Q: The target is a PadR family transcriptional regulator from Pseudomonadota.
Target sequence: MKMSQSGLLVLKVFLEHASAPIYGYTLMQAAGISSGTLYPLLARFEAEGLLTSAWETSDPAKAGRPRRRLYRMTAHGTRVATEVLSQLRGGVLV
The starting binder is an 86-residue minibinder.
Starting binder sequence: MNMKEARKEFKKLVKQHKKTIKQAFKYLKKLGAKESMKQLKTFVKDLLKVIKRTIKAFKKGDLEKAKELLFNMAVMLKVAKEEFLN

The two are predicted to dock like this:
């Protein structure tokens, strides 16, 4: 898997949030990247089995907003992210 | 996909985005979803940047870059429907 700087930032955000699901807008803010950069990365990560996603179960009328998509790192994604970020610290940053 | 096919797909995606964004603004206004409205405005700004880059790729004859940007536009269209209309 090719890993851009933006991809690494996104994986880091997921590891910092542990197993908690994250909304796309939260990911954009935490990683400091645009929606045009974020969502293609999320689509690729999900296709590669690093993430899953699901709709929140809220009622839009009661919540006063549309249902949001929640993204969660899979066990496989966690292992890949840990390895990739550890390798950067061990190779380039060590 | 050749350059002619890529330009046709670009026009299709722009048209689909225009329709989806209009529907999204209407729906969010109906919900009174002020924060989602702000997010949609930012999303539109980001989409326009991708559109500009796609036009630039076509002007340069860079088919591979144009195809990459068309993929980004298609993903963004799915996101627009999922994040602002669901």
């Amino acid at each position: 898997m090719k890993m851009s700087q933006s991809g690494l930032l996104v994986l880091k955000v997921f590891l910092e949030h542990a197993s908690a699901p994250i909304y796309g807008y939260t990911l954009m803010q935490a990683a400091g990247i645009s929606s045009g950069t974020l969502y293609p990365l999320l689509a690729r990560f999900e296709a590669e089995g690093l993430l899953t996603s699901a709709w929140e179960t809220s009622d839009p009328a009661k919540a006063g907003r549309p249902r949001r998509r929640l993204y969660r790192m899979t066990a496989h994604g966690t292992r890949v992210a840990t390895e990739v970020l550890s390798q950067l610290r061990g190779g380039v940053l060590v | 996909m050749n350059m002619k096919e890529a330009r046709k797909e670009f026009k299709k995606l722009v048209k689909q985005h225009k329709k989806t964004i209009k529907q999204a603004f209407k729906y969010l206004k109906k919900l009174g979803a002020k924060e989602s409205m702000k997010q949609l405005k930012t999303f539109v700004k980001d989409l326009l940047k991708v559109i500009k880059r796609t036009i630039k790729a076509f002007k340069k004859g860079d088919l591979e870059k144009a195809k990459e940007l068309l993929f980004n536009m298609a993903v963004m269209l799915k996101v627009a429907k999922e994040e602002f209309l669901n």
All structures and outcomes here are computed: each verdict on binding is read from the interface of a predicted complex, and nothing is measured. Round one makes three substitutions in the starting design, Ala33Ser + Glu82Asp + Asn86Gln. In that baseline, Ala33, in the loop after helix 1, lies against the target's Arg65. Glu82, in helix 3, rests on the target's Trp55. Asn86, at the chain's end, also meets Trp55 and shares a backbone-to-backbone hydrogen bond with the target's Arg67. What happens?

A: The trio is predicted to diminish binding, so the starting design remains the baseline. The model no longer settles on a reliable placement for any of the three new side chains. All three changes are modest in chemistry, but Asp82 is shorter than Glu82 and may reach Trp55 less well. The round cannot say which substitution matters most.

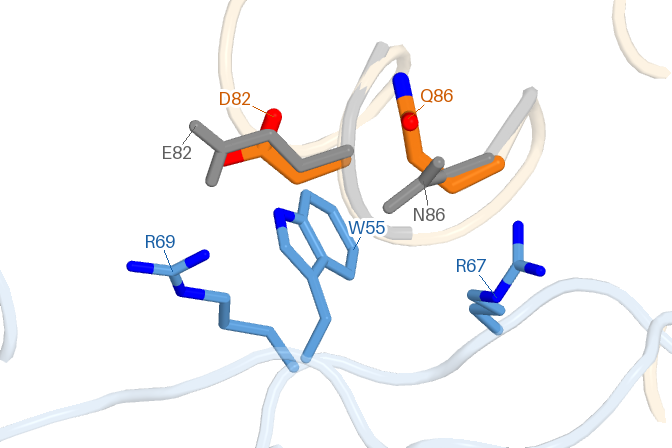
Asn86Gln and Glu82Asp near the target's Trp55, Arg67 and Arg69, with the old side chains in gray, the new ones in orange and the target's residues in blue. Dashes in these pictures mark polar contacts in a single prediction; the description keeps to bonds found in a majority of the models.

Q: The next round turns to acidic residues, with Asp46Glu + Glu82Gln + Glu83Asp. Asp46, in helix 2, hydrogen-bonds to the target's Ser35, both to its side chain and to its backbone. Glu82 rests on the target's Trp55, and its neighbour Glu83 hydrogen-bonds to the backbone of the target's Arg69. Does reshuffling length and charge help?

A: Binding is predicted to diminish, and the baseline does not move. None of the replacements is placed with confidence. A plausible reading is that side-chain length matters here, since Glu46 is longer and Asp83 shorter than the residue each replaces, while Gln82 gives up a negative charge. With three changes made together, the blame stays shared.

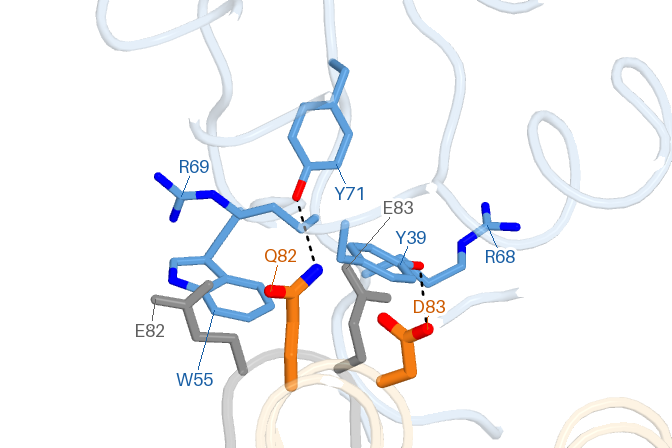
Glu82Gln and Glu83Asp, drawn with the target's Tyr39, Trp55, Arg68, Arg69 and Tyr71.

Q: Still from the starting design, this round combines Ala6Leu + Asn72Ser + Asn86Met. Ala6, in helix 1, has no lasting contact with the target. Asn72, in helix 3, sits on the target's Pro40. Asn86 has the Trp55 contact and the backbone hydrogen bond with Arg67 already described. What does the combination do?

A: It is predicted to boost binding, and all three substitutions carry forward into a new baseline. Leu6 still makes no lasting contact. Ser72 lightly meets the target's Gly36 and Pro40, and Met86 grazes Pro60, Pro66 and Arg67, without the old backbone bond. Elsewhere, the binder's Glu83 now also lies on Trp55, while Leu31 loses Pro60 and Val75 loses Pro40. Contacts are exchanged more than added, so they do not clearly explain the gain, and no single substitution can be credited.

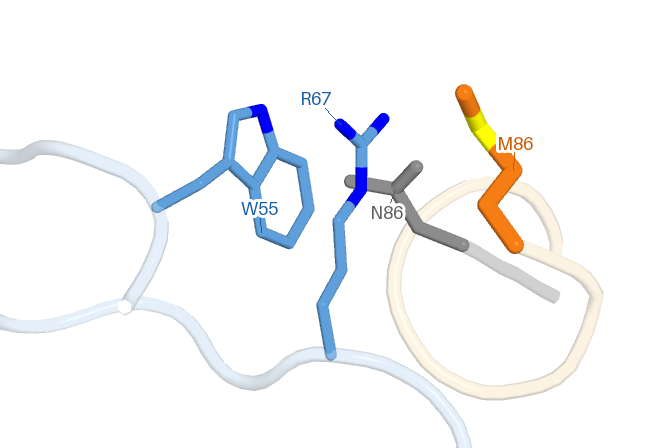
Asn86Met at the end of the binder, with the target's Trp55 and Arg67.

Q: Now a single substitution on that new baseline, Phe43Leu. Phe43 is in helix 2, with its ring against the target's Ser35. Does a smaller greasy side chain serve as well as the aromatic one?

A: Better, by the model's account: the substitution is predicted to boost binding, and Leu43 joins the baseline. Leu43 itself touches Ser35 only lightly. Around it, though, the binder's Asp46 gains contact with Ser35, and Ser72 gains a hydrogen bond to the backbone of the target's Gly36. Val75 gives up its contact with the target's Ala43. Perhaps the smaller side chain leaves its polar neighbours more room to engage.

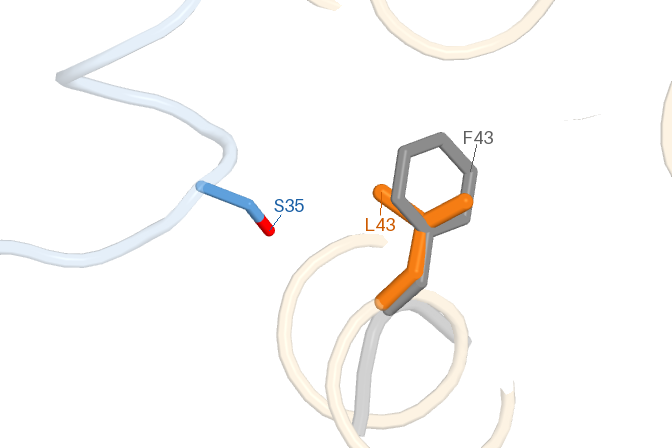
Phe43Leu in helix 2, beside the target's Ser35.

Q: Ser72 now hydrogen-bonds to the backbone of the target's Gly36. This round makes it greasy and larger, with Ser72Ile. Is more nonpolar surface worth more than the hydrogen bond?

A: Not in this prediction. Binding is expected to diminish sharply, and Ser72 stays. Ile72 does lie against Gly36 and Pro40, and the binder's Leu31 and Val75 regain contact with the target's Pro60 and Pro40, respectively. Yet the hydrogen bond is gone, since isoleucine's side chain cannot form one. That loss is the likeliest reason the extra greasy contact does not pay.

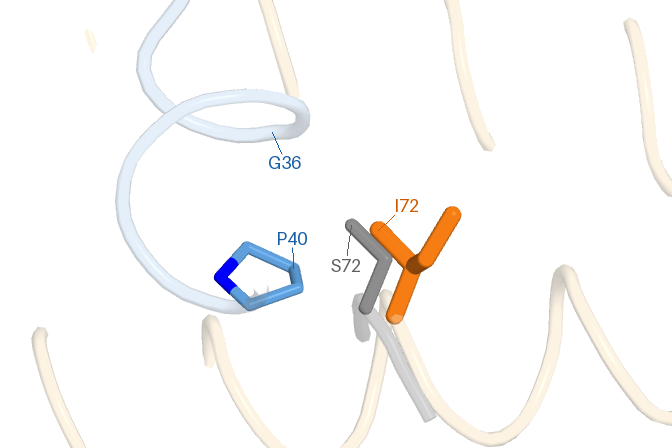
Ser72Ile in helix 3, facing the target's Gly36 and Pro40.

Q: Next come Gln39Glu + Phe58Leu + Ser72Asn. Gln39, in helix 2, lies against the target's Tyr25. Phe58, also in helix 2, has no lasting contact with the target. Ser72 has its hydrogen bond to Gly36. The target is rich in arginine nearby, so does an added negative charge help?

A: The set is predicted to diminish binding, and the baseline stands. Glu39 keeps Tyr25 and gains a salt bridge with the target's Arg68, just as its charge would suggest. Leu58 remains out of contact. Asn72 rests on Pro40, and Val75 touches Pro40 too, but the hydrogen bond to Gly36 disappears. That loss may outweigh the new salt bridge, although the three effects cannot be separated.

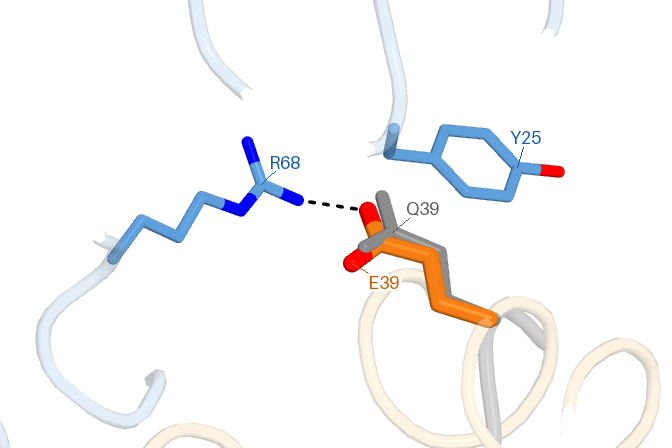
Gln39Glu in helix 2, with the target's Tyr25 and Arg68.

Q: A round with larger changes in character follows: Leu31Ser + Gln39Met + Asp46Pro. Leu31, in helix 1, sits on the target's Arg65 and Pro66. Gln39 lies against Tyr25. Asp46 both touches and hydrogen-bonds to the target's Ser35, and also rests on Ser34. What is the result?

A: A large predicted loss: this trio is expected to diminish binding severely, and none of it is kept. The model finds no dependable position for any of the three new residues. Pro46 has neither the charge nor the hydrogen-bonding side chain of aspartate, and Ser31 is smaller and more polar than leucine. Either could hurt, and the round does not tell them apart.

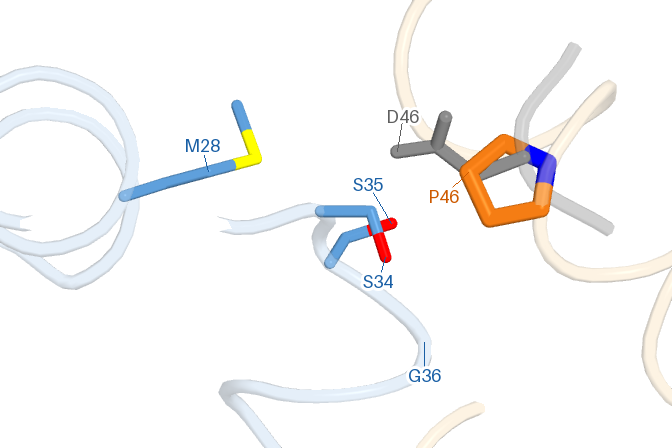
Asp46Pro in helix 2, with the target's Met28, Ser34, Ser35 and Gly36.

Q: Ser36, at the beginning of helix 2, only brushes the target's Arg65 and Pro66. This round removes its side chain with Ser36Gly. Can so light a contact matter?

A: The model says it matters a great deal. Binding is predicted to diminish strongly, and Ser36 is retained. Gly36 has no confident placement against the target. The small contact it replaces seems too little to account for so large a drop. Glycine is also more flexible than serine, so a less settled helix start is a possible cause, though the contacts do not show it.

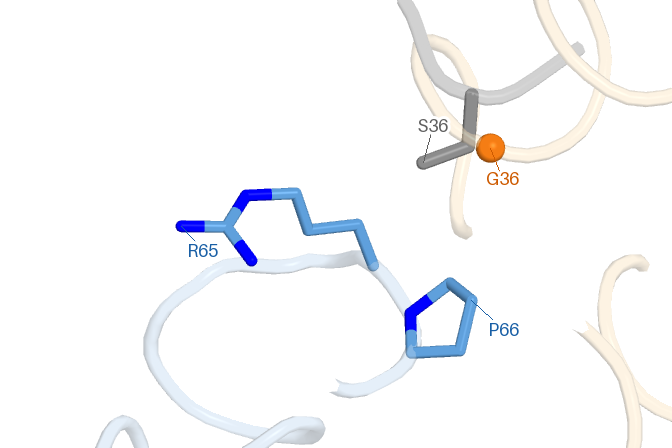
Ser36Gly in the binder, near the target's Arg65 and Pro66.

Q: Tyr27, in helix 1, lays its ring on the target's Pro66. The substitution here is Tyr27Arg, which exchanges an aromatic side chain for a long, positively charged one. Does the contact survive, and does binding?

A: The contact survives, but binding is predicted to diminish by a wide margin, so Tyr27 remains. Arg27 still lies on Pro66, while the binder's Glu83 loses its contact with Trp55. The likely problem is charge: this part of the target already carries several arginines, and another positive group would be poorly matched to them.

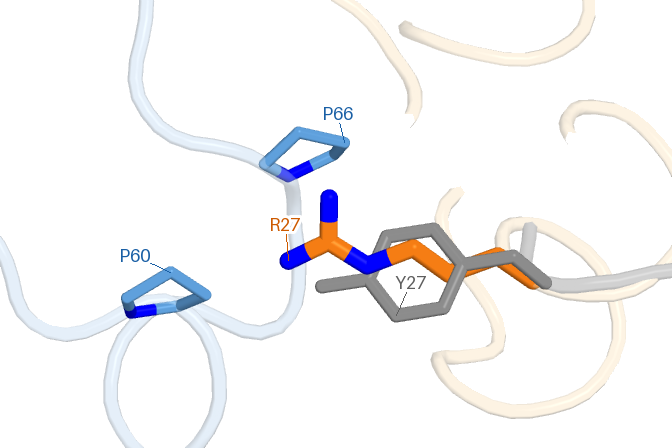
Tyr27Arg in helix 1, with the target's Pro60 and Pro66.

Q: This round goes to a residue away from the interface. Leu85, in the loop at the binder's end, has no lasting contact with the target. The substitution is Leu85Ala. Should trimming it make any difference?

A: It makes a large one: the substitution is predicted to boost binding greatly, and Ala85 enters the baseline. Ala85 touches the target no more than Leu85 did. The contacts therefore leave this gain unexplained, and it is best taken as a prediction without a known cause.

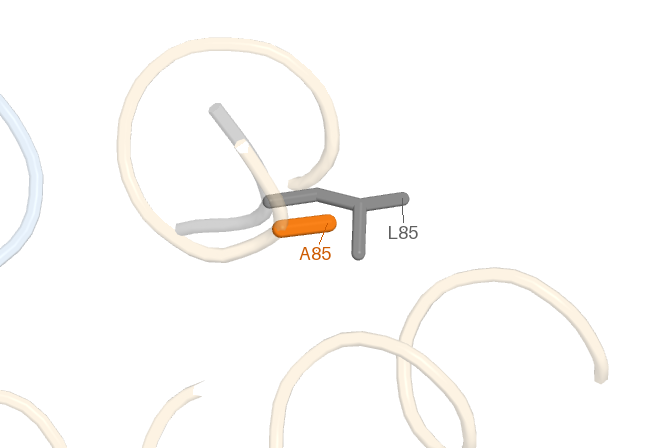
Leu85Ala at the end of the binder, with no target residue close enough to be drawn.

Q: In the updated baseline, Leu31 rests on the target's Pro60, Arg65 and Pro66. The round tests Leu31Asp alone. Could a negative charge beside Arg65 make up for the lost greasy surface?

A: Apparently not. The prediction is a heavy loss, with binding much diminished, and Leu31 stays. Asp31 is not confidently placed, so no salt bridge with Arg65 can be claimed. Aspartate is small and charged, a poor substitute for leucine against two prolines, which probably explains the result.

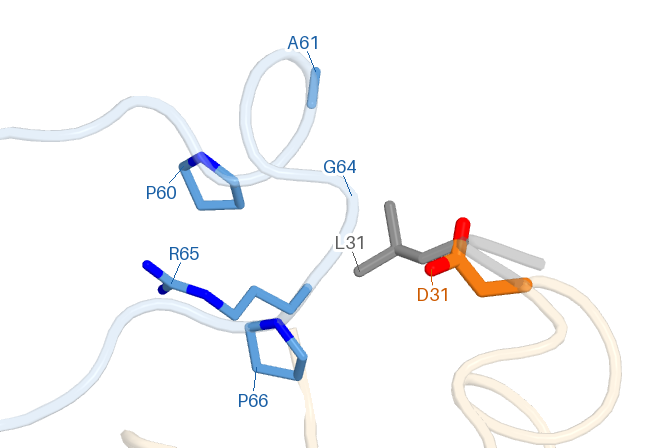
Leu31Asp in helix 1, with the target's Pro60, Ala61, Gly64, Arg65 and Pro66.

Q: Three positions change together next: Ser36Pro + Asp46Tyr + Phe71Ser. Ser36 brushes Arg65 and Pro66. Asp46 holds the target's Ser35 by hydrogen bonds and also touches Ser34. Phe71, in helix 3, lies against the target's Pro40 and Arg44. How does the set fare?

A: It is predicted to diminish binding drastically, and the baseline is unchanged. None of the new residues has a trustworthy position. Tyr46 lacks aspartate's charge, and Ser71 lacks the broad aromatic surface of phenylalanine, so two useful kinds of contact may be lost at once. How much each contributes remains unknown.

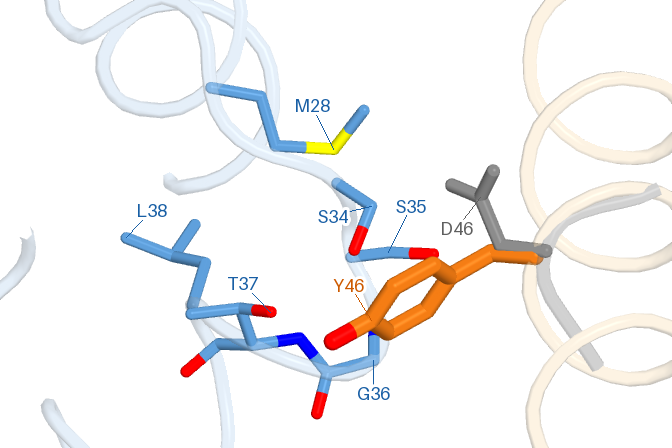
Asp46Tyr, with the variant laid onto the earlier design's pose, near the target's Met28, Ser34, Ser35, Gly36, Thr37 and Leu38.

Q: Met86, in the loop at the binder's end, lightly meets the target's Pro66 and Arg67. The substitution is Met86Val, still nonpolar but shorter. Is greasy character enough at this spot?

A: It does not seem to be. Binding is predicted to diminish, and Met86 is kept. Val86 grazes only Pro66, and the nearby Glu83 loses its hydrogen bond to the backbone of Arg69. Methionine's extra length probably helps it reach Arg67.

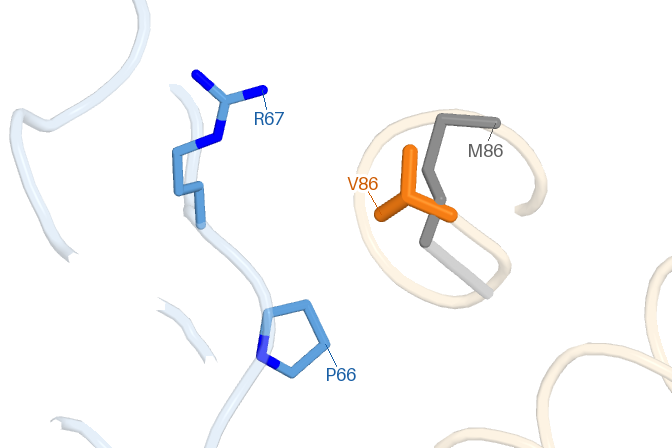
Met86Val at the end of the binder, with the target's Pro66 and Arg67.

Q: The next combination is Gln39Glu + Leu43Phe + Glu83Asp. Gln39 lies on Tyr25, and Leu43 lightly touches Ser35. Glu83 rests on the target's Trp55 and Arg69 and hydrogen-bonds to the backbone of Arg69. What do these three do together?

A: They are predicted to diminish binding, leaving the baseline as it was. There are gains: Glu39 forms a salt bridge with the target's Arg68, Phe43 meets Ser35 and Tyr39, and the binder's Glu82 forms a salt bridge with Arg69. But Asp83 keeps only Trp55, Ser72 loses its hydrogen bond to Gly36, and the binder's Lys78 comes near Arg69, like charge facing like. The lost hydrogen bonds may cost more than the new salt bridges return, though the round cannot assign the loss to one substitution.

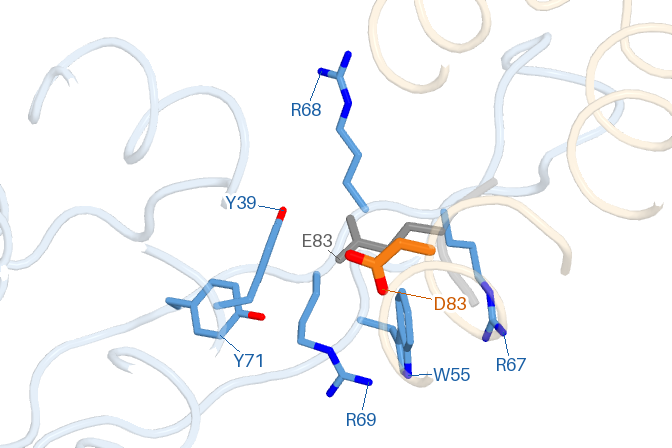
Glu83Asp in helix 3, with the target's Tyr39, Trp55, Arg67, Arg68, Arg69 and Tyr71.

Q: This round makes Phe71Asp + Glu83Phe + Met86Asp, swapping greasy for charged at two positions and the reverse at the third. Phe71 lies on Pro40 and Arg44, Glu83 holds Arg69 and touches Trp55, and Met86 grazes Pro66 and Arg67. Does the site tolerate the exchange?

A: The model predicts that it does not: binding is greatly diminished, and all three changes are dropped. No new side chain is placed with confidence. The exchange puts charge where nonpolar side chains had met the target and removes it beside Arg69, a likely mismatch, but the shares are not separable here.

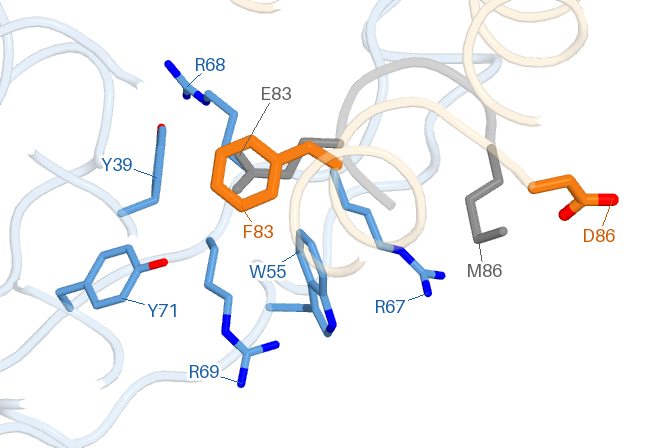
Glu83Phe and Met86Asp, with the target's Tyr39, Trp55, Arg67, Arg68, Arg69 and Tyr71.

Q: Glu83Phe is now tried by itself. The baseline Glu83 still rests on Trp55 and Arg69 and hydrogen-bonds to the backbone of Arg69. Might an aromatic ring find a partner in Trp55?

A: No such partnership appears. The single substitution is predicted to diminish binding strongly, so Glu83 stays. Phe83 merely skims Pro66. The binder's Leu31 picks up the target's Gly64, but Tyr27 loses Pro66. Phenylalanine can supply neither the negative charge nor the side-chain hydrogen bond, which is the likely reason.

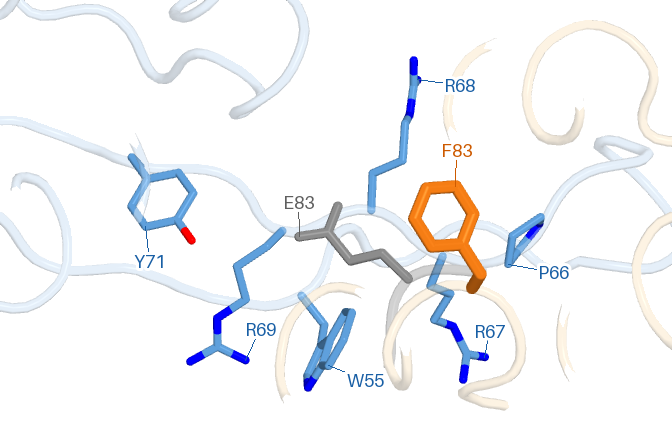
Glu83Phe in helix 3, with the target's Trp55, Pro66, Arg67, Arg68, Arg69 and Tyr71.

Q: Phe71 also gets a round of its own, with Phe71Met. The phenylalanine lies on the target's Pro40 and Arg44. Methionine is nonpolar too, but flexible and not aromatic. Is it an adequate stand-in?

A: Binding is predicted to diminish, and Phe71 holds its place. Met71 keeps no lasting contact with the target. The flat, rigid ring of phenylalanine probably suits Pro40 and Arg44 better than a flexible chain.

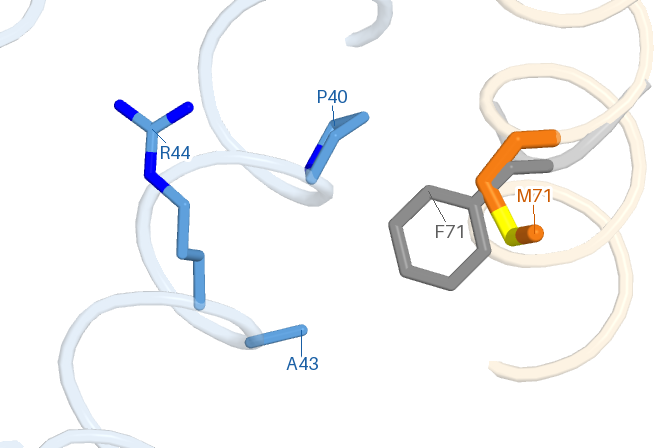
Phe71Met in helix 3, with the target's Pro40, Ala43 and Arg44.

Q: Back to Tyr27, whose ring rests on Pro66. The substitution is Tyr27Trp, which keeps an aromatic side chain but makes it larger. Does the bigger ring system improve the contact?

A: The model expects it to diminish binding, and the baseline keeps Tyr27. Trp27 meets Pro66 only lightly. Its greater bulk may fit less well, so aromatic character alone seems not to be sufficient.

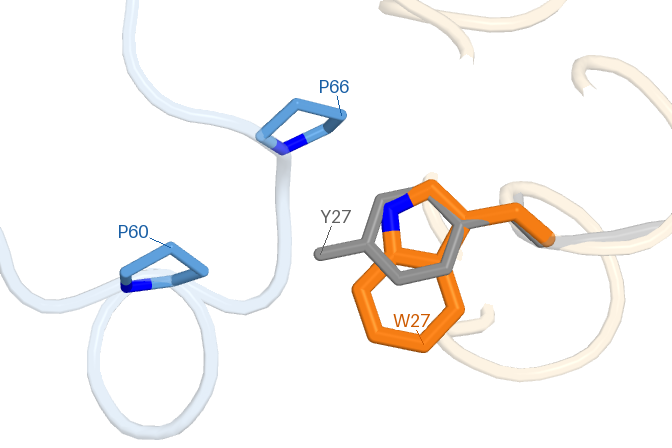
Tyr27Trp in helix 1, with the target's Pro60 and Pro66.

Q: Asp46 is changed alone in this round, to threonine: Asp46Thr. Aspartate touches Ser34 and Ser35 and hydrogen-bonds to both the side chain and backbone of Ser35. Threonine can also hydrogen-bond, but has no charge. Is that enough?

A: The prediction is a severe drop, with binding strongly diminished, and Asp46 is retained. Thr46 has no confident placement. Its ability to hydrogen-bond does not rescue it, so aspartate's negative charge is probably part of what the position needs.

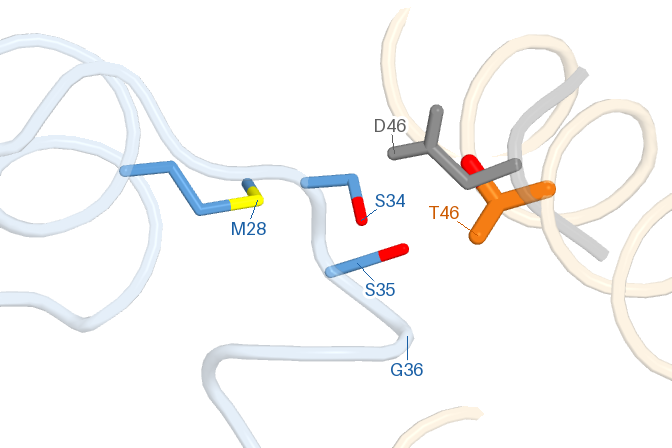
Asp46Thr in helix 2, with the target's Met28, Ser34, Ser35 and Gly36.

Q: Which design is the best overall?

A: It is the baseline that emerged with Leu85Ala, and it carries Ala6Leu + Phe43Leu + Asn72Ser + Leu85Ala + Asn86Met relative to the start. It is predicted to boost binding greatly over the starting design, with a confidently modelled interface.
Final binder sequence: MNMKELRKEFKKLVKQHKKTIKQAFKYLKKLGAKESMKQLKTLVKDLLKVIKRTIKAFKKGDLEKAKELLFSMAVMLKVAKEEFAM

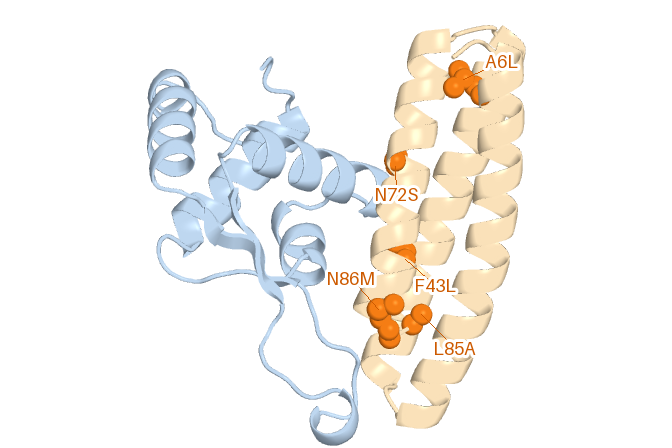
The whole final complex, with the target in pale blue, the binder in pale orange and the side chains that differ from the start as orange spheres.

Q: What, then, does this target want from a binder?

A: The predictions favor acidic side chains at two positions. Asp46 serves the target's Ser35, and threonine alone costs a great deal there. Glu83 serves Arg69 and Trp55, and phenylalanine alone is similarly costly. Changing the length of either acid appears only in losing combinations, so that lesson is less certain.

Nonpolar surface is favored against the prolines and the arginines beside them. Leu31 suits Pro60, Arg65 and Pro66, where aspartate does badly. Tyr27 is preferred to both arginine and tryptophan on Pro66, and Phe71 to methionine on Pro40 and Arg44. At the chain's end, Met86 is favored over the shorter valine.

Small residues have their place too. Ser72 can hydrogen-bond to the backbone of Gly36, and isoleucine cannot. Leu43 is favored over phenylalanine beside Ser35, and Ser36 should not become glycine. Ala85 is strongly favored over leucine for reasons the contacts do not reveal.

The predictions advise against adding positive charge at position 27, burying a charge at position 31, or giving up a hydrogen bond for more greasy contact at position 72. A new salt bridge is no guarantee either: Glu39 gains one with Arg68 in two losing combinations, but it is never tested alone, so its own effect remains open.